# Side-chain swaps in an antibody Fv modelled against a beta helix protein

The target was a right-handed beta helix domain-containing protein from Actinomycetes.

Target sequence: MTVRTGSFAGGSIQVVQGGSARVIRSEITHDILFDENNGAISASRNEIGGNLQAFQNTGGVSISRNVIDGNLQCKENVPAPTGGGNIVQGEKEDQCENL

Starting Fv, numbered sequentially along each chain: VH: QVQLVQSGAEVKKPGASVKVSCKASGYGSIIKFASWVRQAPGQGLEWMGVINLEGNAEYAQKLQGRVTMTTDTSTSTAYMELRSLRSDDTAVYYCARDTWKGLDVWGQGTTVTVSS VL: DIQMTQSPSSLSASVGDRVTITCRASEDIYQYLSWYQQKPGKAPKLLIYAADKLHTGVPSRFSGSGSGTDFTLTISSLQPEDFATYYCQQGYDEYTFGQGTKLEIK

This is the structural model for those sequences.
Amino acid sequence: MTVRTGSFAGGSIQVVQGGSARVIRSEITHDILFDENNGAISASRNEIGGNLQAFQNTGGVSISRNVIDGNLQCKENVPAPTGGGNIVQGEKEDQCENL
Amino acid sequence: QVQLVQSGAEVKKPGASVKVSCKASGYGSIIKFASWVRQAPGQGLEWMGVINLEGNAEYAQKLQGRVTMTTDTSTSTAYMELRSLRSDDTAVYYCARDTWKGLDVWGQGTTVTVSS
Amino acid sequence: DIQMTQSPSSLSASVGDRVTITCRASEDIYQYLSWYQQKPGKAPKLLIYAADKLHTGVPSRFSGSGSGTDFTLTISSLQPEDFATYYCQQGYDEYTFGQGTKLEIK
């Protein structure tokens, strides 16, 4: 499943039990959730009002240079997420503690 | 409202290094990402790299190994150091606030001249 | 690297004219295209982001359009203060700029 790219106002992005997704240079008012996806997942250079969450993804996850007002939460992704340079107001958690 | 004020002009010899500063001031002056862009005389714009407020940097592939970017959060200042200067590094060097929209606030520029 | 090619390299126009400047990317950059204005001796200023969105404080006579590889900046009624060089810039990957378009007022 391909998730739309671009700016979102007043919403969240959820990619669940899908394929690939790429979210770049967008303003997301609430959360981004990537859950149980089997394709390549990336989020880069976004401004996220809530959390960025990546759970149980198996196609690779890259999370780079986002501004996250909530938490960056990454659990049970195989392989472990890559990236870096994120600015997180809350916590960088679990697999993403160093991104 | 946000202003980026850069250090003054520099004249350097080939082989030297230069370090340019970029201080953010004004209302709402926290800069999360700063990019550096240079412009040789009569030429267009060349992106050099980006640094976040935690000191994580990414550099243009062409400059990898010669450039180092740092930050000092206590003074709201970003720095760009270019080493092993050559005459073709003569340019105006700009810092800019880098957001999801692009480079939306620019410093006034710092002229660096590399000559023997 | 994604190469950005602008057309024309320069043009002259009169106050009140409608002016268009084009920018072509060497590969698909979707909507991740910004336009900047630079006057001699000054830093660039952001005009347009995300291909068609006007930056705060920019006059409404400026507009942008396009997606994918082909983009256009339009000035609907040219003013004397619009004499400048205009640059496009892709933000999809490692930033690259067009070579610039110099706009001269007749």

All structures and binding effects described here came from computation rather than measurement.

## 1. VL Y92D

VL Y92D, in CDR-L3, strengthened predicted binding and gave a new incumbent. The tyrosine had hydrogen-bonded to target R22 and lain against R22 and I24, whereas the aspartate formed a salt bridge with R22. Pairing the arginine with an opposite charge apparently outweighed the loss of the ring and of some VL Y32 contacts with target I24 and R25.

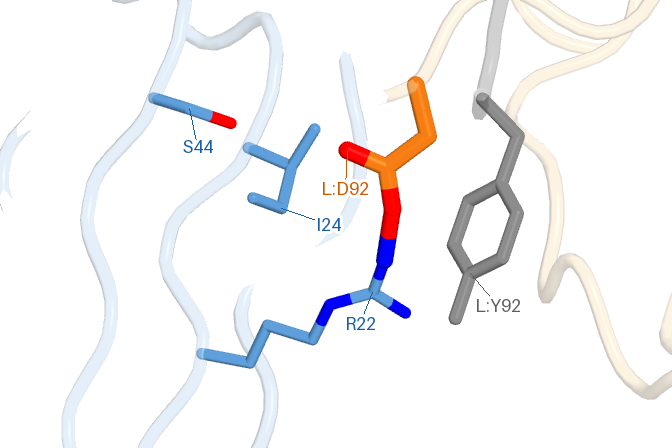
VL Y92D is shown with the old side chain in gray, the new one in orange and target R22, I24 and S44 in blue. These views use one predicted model apiece and draw its polar contacts as dashes; the text follows the consensus of the predictions, so the two can differ.

## 2. VL D93E

With VL D93E, predicted binding was essentially unchanged, and the incumbent stayed. Both residues hydrogen-bonded to target R65 through their own backbone, so a longer side chain probably had little to add. Small contact shifts at VL Y32 and D92 brought no evident benefit.

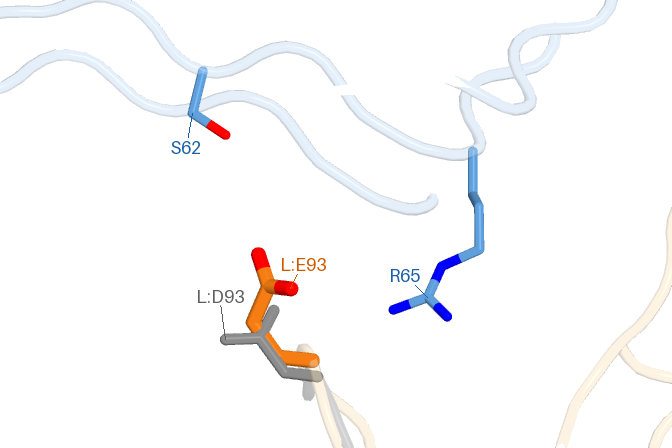
VL D93E is shown with target S62 and R65.

## 3. VH F33W + VH D98Q + VL D92L

This combination was expected to hurt binding greatly and was discarded. The variant could not be placed reliably on the target. It lacked the acids that had paired VH D98 with target R45 and VL D92 with target R22, and it enlarged the VH F33 ring, which had rested against target R65, V67 and I87. Either lost charge or added bulk could have been responsible.

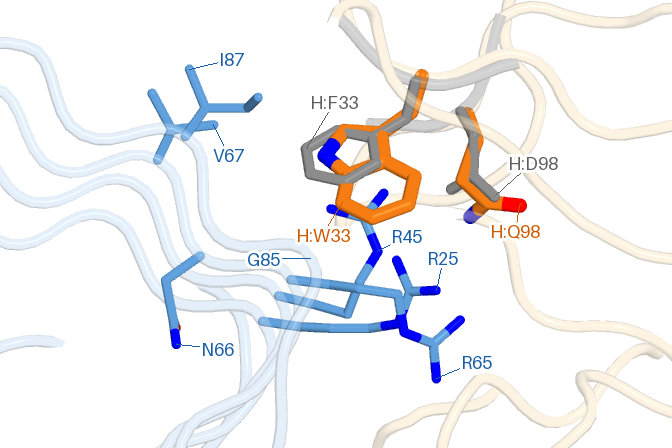
VH F33W and VH D98Q are laid onto the earlier design's pose, near target R45, R65, V67 and I87.

## 4. VH K32R + VH W100E + VL K53Q + VL D93Q

Predicted binding was much weaker with these swaps, and the incumbent was retained. No dependable model of the complex emerged. VH W100 had covered target R25, S26, E27 and E47, so glutamate would have replaced a broad ring with a negative charge near acidic residues. That was a plausible cause, although the swaps also altered residues contacting target V67 (VH K32), G6 (VL K53) and R65 (VL D93).

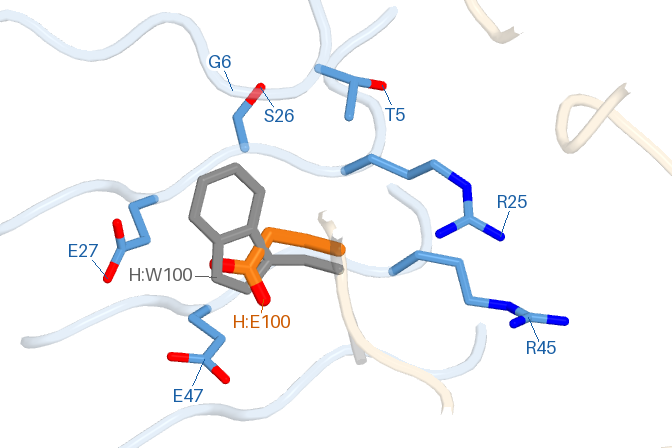
VH W100E is shown with target R25, S26, E27 and E47.

## 5. VH T99S + VH G102P + VL A50V + VL Y95F

Together these swaps weakened predicted binding and were not kept. VH S99 preserved the backbone hydrogen bond to target R25, VH P102 leaned on the same arginine, and VL V50 reached target R4 and T5. VL F95, lacking a hydroxyl, lost the hydrogen bond to R25 and lay against target R45 instead. The added packing may not have repaid that loss, but no swap was tested alone.

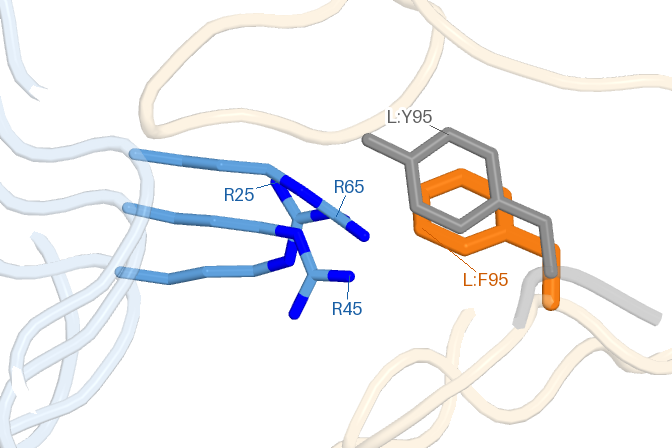
VL Y95F is shown with target R25, R45 and R65.

## 6. VH F33V + VH N56P + VH T99H

A large drop in predicted binding followed these swaps, so the incumbent stood. The variant's position on the target was uncertain. Valine would have offered less surface to target R65, V67 and I87 than VH F33 had. Proline might have distorted CDR-H2 where VH N56 met target G85, and histidine might have crowded the backbone bond from VH T99 to target R25.

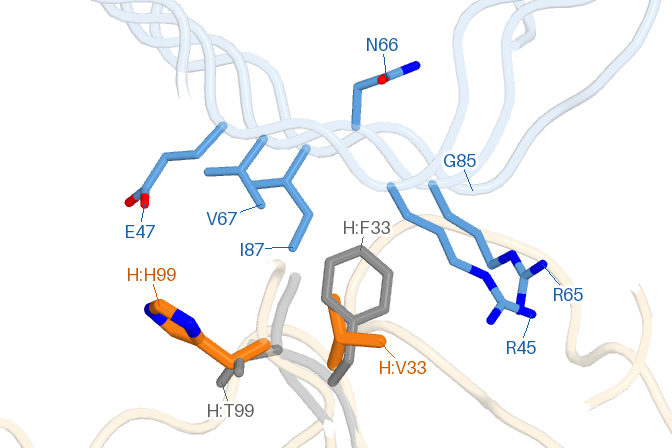
VH F33V and VH T99H are shown with target R45, R65, V67 and I87.

## 7. VH D98V + VH G102I + VL G91Y + VL Y95R

These changes were also expected to hurt severely and were dropped. Without a trustworthy bound structure, only the former contacts offered clues. VH D98V removed the salt bridge to target R45, while VH G102, VL G91 and VL Y95 had all adjoined target R25. Replacing the glycines with bulky residues could have crowded that arginine, and VL R95 could have repelled it.

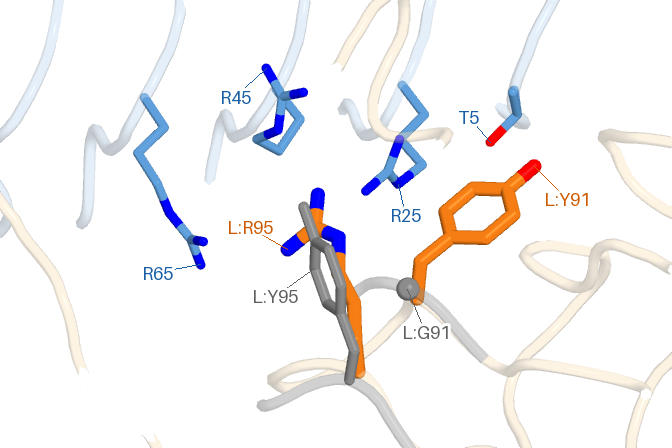
VL Y95R and VL G91Y are laid onto the earlier design's pose, near target R25, R45 and R65.

## 8. VH K32Y + VL Y30D + VL Q31Y + VL Y32A

Predicted binding became stronger, and this variant took over as the incumbent. VH Y32 extended the lysine's contact with target V67 to include I87, a nonpolar patch suited to an aromatic ring. In CDR-L1, VL D30 exchanged packing against target R4 and R22 for hydrogen bonds to T5, and VL Y31 settled against R4 and T5, where glutamine had made no lasting contact. VL A32 only grazed T5, giving up the tyrosine's packing there and at I24. The gain belonged to the set as a whole.

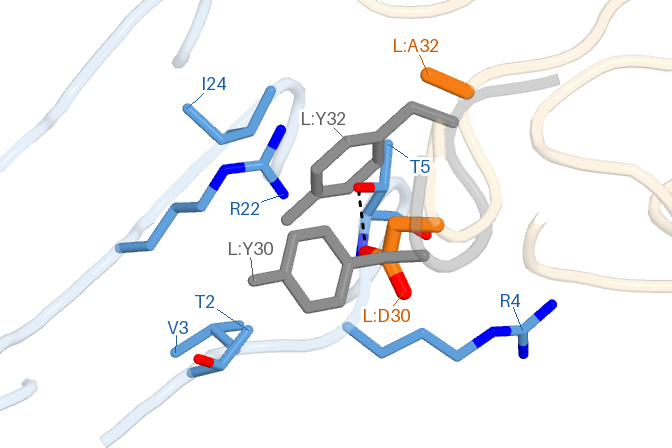
VL Y30D and VL Y32A are shown with target R4, T5, R22 and I24.

## 9. VH F33R

On its own, VH F33R made predicted binding far weaker and was rejected. The phenylalanine had lain against target R65 and V67, whereas the arginine variant had no well-defined placement. The swap both removed the ring and put a positive charge beside R65, and either could explain the result.

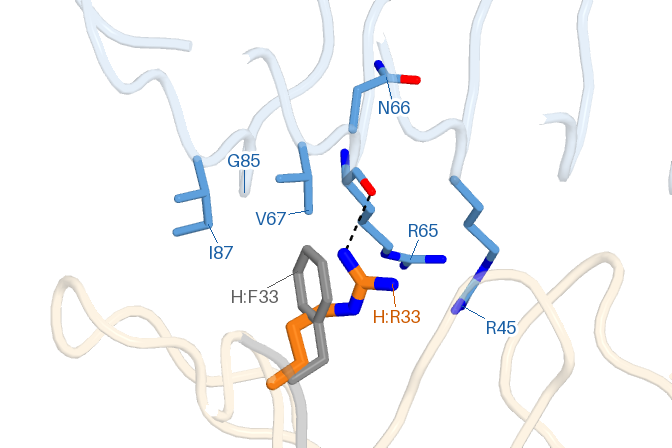
VH F33R is shown with target R45, R65, V67 and I87.

## 10. VH L53V + VH D98S + VH T99I + VL D92G

The incumbent remained after these swaps sharply weakened predicted binding. The bound arrangement was unresolved, but the acids that had paired with target R45 (VH D98) and R22 (VL D92) were again absent, suggesting lost charge complementarity. Shortening VH L53 beside target I87, or enlarging VH T99 near target R25, may also have contributed.

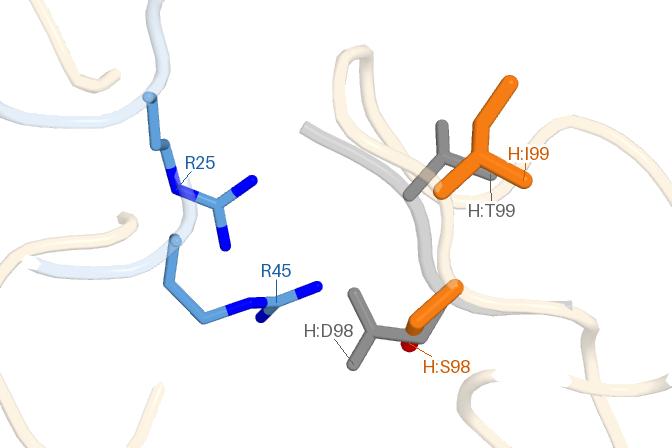
VH D98S and VH T99I are laid onto the earlier design's pose, near target R25 and R45.

## 11. VH N52Y + VH A57Y + VH E58D + VH T99Q

This set was expected to hurt considerably and was not adopted. VH N52 had hydrogen-bonded to the backbone of target G85 and touched I87, whereas the tyrosine bonded to target R65 instead. VH Y57 found no steady partner, while VH D58 kept the salt bridge to R65 and VH Q99 the backbone bond to target R25. VH V50, E54 and N56 all lost packing contacts, suggesting that CDR-H2 fitted less closely.

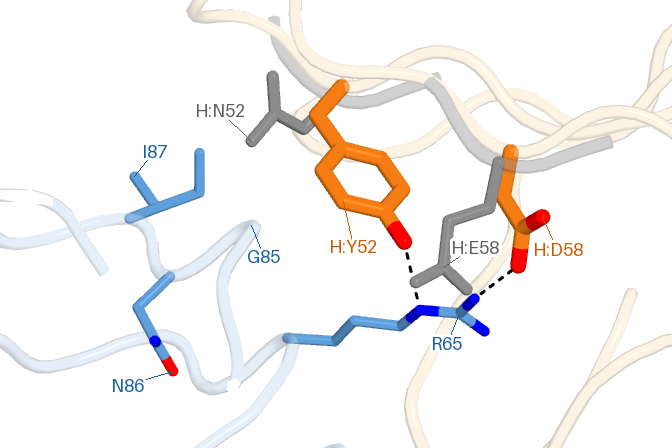
VH N52Y and VH E58D are shown with target R65, G85 and I87.

## 12. VH V50I + VH D98S + VH T99S

Predicted binding fell steeply, leaving the incumbent in place. The complex could not be modelled with confidence. VH V50I, beside target R65, and VH T99S, near target R25, were conservative changes, whereas VH D98S abolished the salt bridge to target R45. The lost acid was the likeliest cause, though it was never isolated.

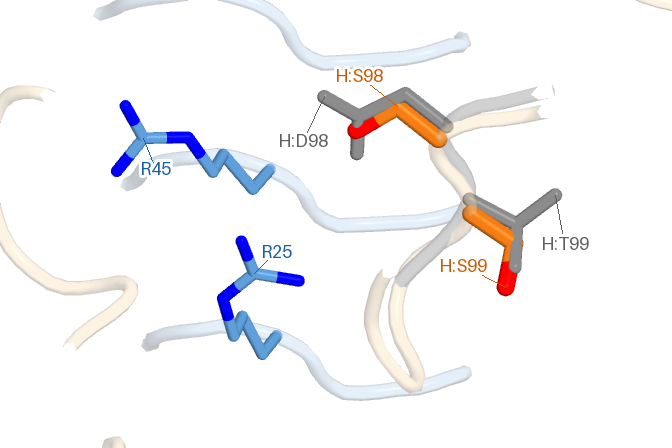
VH T99S and VH D98S are shown with target R25 and R45.

## 13. VH Y32W + VH F33W + VL Y31W

Introducing these tryptophans made predicted binding much weaker, and none was kept. VH W32 met target V67 and I87 just as tyrosine had. VH W33 stayed against target R65 but traded V67 for G85, and VL W31 kept target R4 but lost T5. Packing by VH V50 and VL Y95 also disappeared, so the larger rings seemed to disturb the fit rather than extend it.

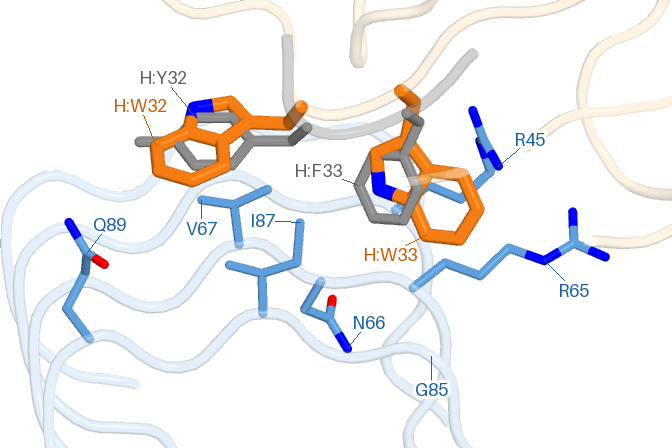
VH F33W and VH Y32W are shown with target R65, V67, G85 and I87.

## 14. VH E58I + VL D30L + VL Y31K

These swaps were expected to help, and the variant became the incumbent. VH I58 replaced a salt bridge to target R65 with nonpolar contact. VL L30 gave up the hydrogen bonds to target T5 and nestled against R4, R22 and I24, while VL K31 touched G6 instead of R4 and T5. Elsewhere, VL D28 gained a salt bridge to target R4 and a backbone bond to R22, and VH D98 gained a salt bridge to target R25. Arginine has an aliphatic stem as well as a charged tip, and the combination may have served both better.

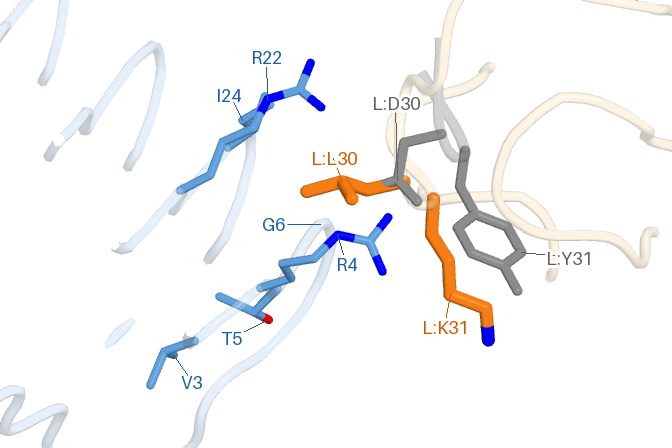
VL D30L and VL Y31K are shown with target R4, T5, G6, R22 and I24.

## 15. VH T99Q + VH W100Y + VL D28E + VL G91W

Far weaker predicted binding ruled out this variant. It had no reliable position on the target. VH T99, VH W100 and VL G91 had each hydrogen-bonded to target R25 through the backbone, and replacing the glycine with tryptophan could have obstructed that close approach. The smaller ring at VH 100 and the longer acid at VL 28, formerly paired with target R4, were other possible causes.

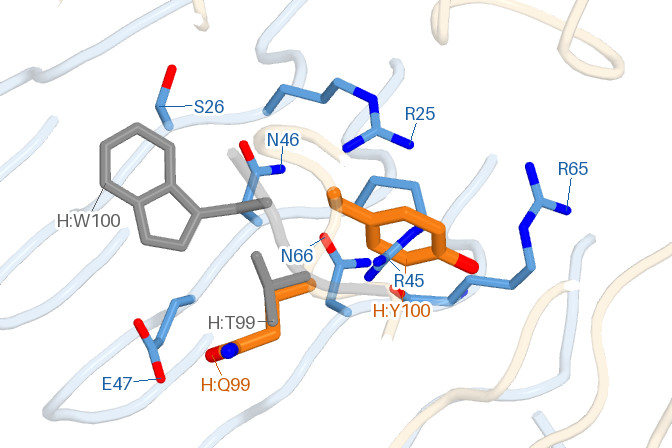
VH W100Y and VH T99Q are laid onto the earlier design's pose, near target R25, S26, R45 and E47.

## 16. VH F33E + VH E54F + VH W100Y + VL A32M

The incumbent was kept, as these swaps were expected to hurt substantially. VH E33 formed salt bridges with target R45 and R65 but lost the ring's contact with V67 and I87. VH Y100 gained a hydrogen bond to target E27 while losing S26, and VL M32 extended from target R25 to T5 and I24. VH F54 gave up the salt bridge to target K92, and VH N52 and N56 let go of target G85. The new contacts apparently could not offset the loosening around G85 and I87.

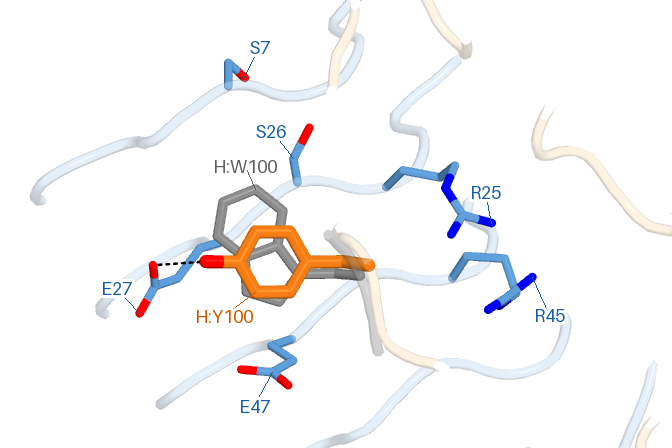
VH W100Y is shown with target R25, S26, E27 and E47.

## 17. VH N52Y

Tested alone, VH N52Y greatly weakened predicted binding and was discarded. Tyrosine lay against target R65 and G85 but lost the asparagine's hydrogen bond to the G85 backbone and its contact with I87. As in round 11, VH E54 and N56 lost their packing, and here VH F33 also parted from target R45. A small polar side chain seemed to seat CDR-H2 in a way the ring could not.

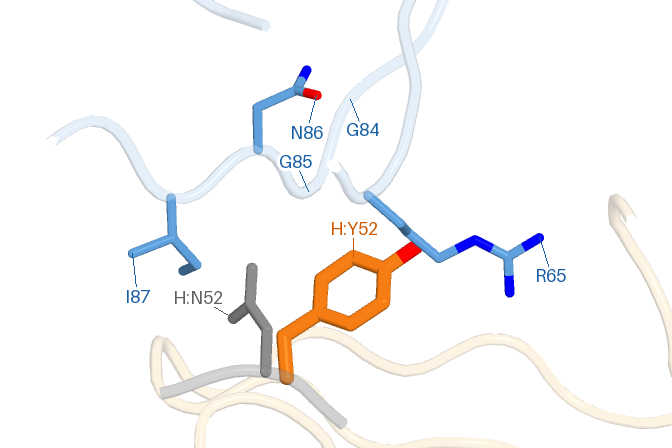
VH N52Y is shown with target R65, G85 and I87.

## 18. VH D98E + VL L30D + VL A32R

Predicted binding was far weaker with this combination, and the incumbent was unchanged. No credible bound structure was obtained. VL R32 would have brought a positive charge to where alanine had touched target R25, and the longer VH E98 might have misaligned the salt bridges to R25 and target R45. VL L30D removed the leucine lying against target R4, R22 and I24, although aspartate had been acceptable there in round 8.

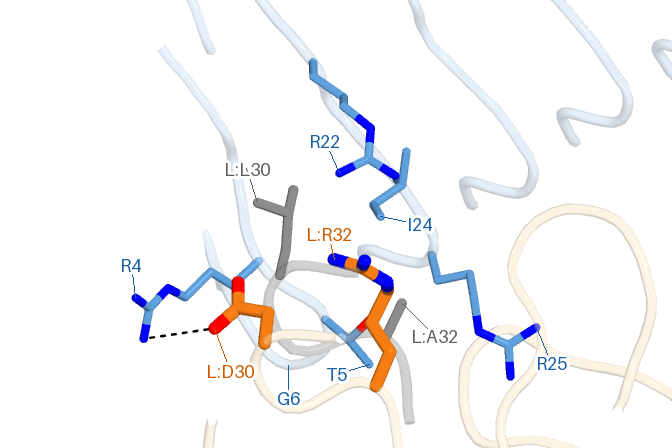
VL A32R and VL L30D are shown with target R4, R22, I24 and R25.

## The resulting design and the target's preferences

The best design was the incumbent from round 14, with far stronger predicted binding than the start and a confidently modelled interface. Its net changes were VH K32Y + VH E58I + VL Y30L + VL Q31K + VL Y32A + VL Y92D.

Final sequence: VH: QVQLVQSGAEVKKPGASVKVSCKASGYGSIIYFASWVRQAPGQGLEWMGVINLEGNAIYAQKLQGRVTMTTDTSTSTAYMELRSLRSDDTAVYYCARDTWKGLDVWGQGTTVTVSS VL: DIQMTQSPSSLSASVGDRVTITCRASEDILKALSWYQQKPGKAPKLLIYAADKLHTGVPSRFSGSGSGTDFTLTISSLQPEDFATYYCQQGDDEYTFGQGTKLEIK

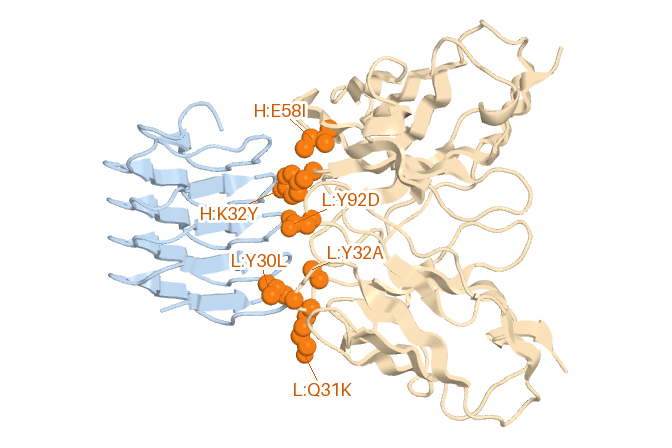
The whole final complex is shown with the target in pale blue, the binder in pale orange and side chains differing from the start as orange spheres.

The predictions favored a binder that met the target's arginines with well-placed acids and hydrogen bonds. VH D98 paired with target R25 and R45, and VL D28 with target R4. The backbones of VH T99, VH W100 and VL G91 converged on R25, as did the side chain of VL Y95. Aspartate at VL 92 was the only gain traced to a single swap, although in the final model it bonded to target S44 and R65 rather than R22.

Nonpolar surface was favored alongside these bonds. The rings of VH Y32 and F33 covered target V67 and I87, and VH W100 spanned target R25 to E27 and E47. Aliphatic residues were accommodated at VH 58, against target R65, and at VL 30, against target R4, R22 and I24. In CDR-H2, the small polar VH N52 held the backbone of target G85, and VH E54 paired with target K92.

The clearest things to avoid, by these predictions, were arginine at VH 33 and tyrosine at VH 52, each very damaging alone. Evidence from combined swaps also argued against any replacement of VH F33, D98 or W100, against bulk at VL G91, and against new positive charge near target R25.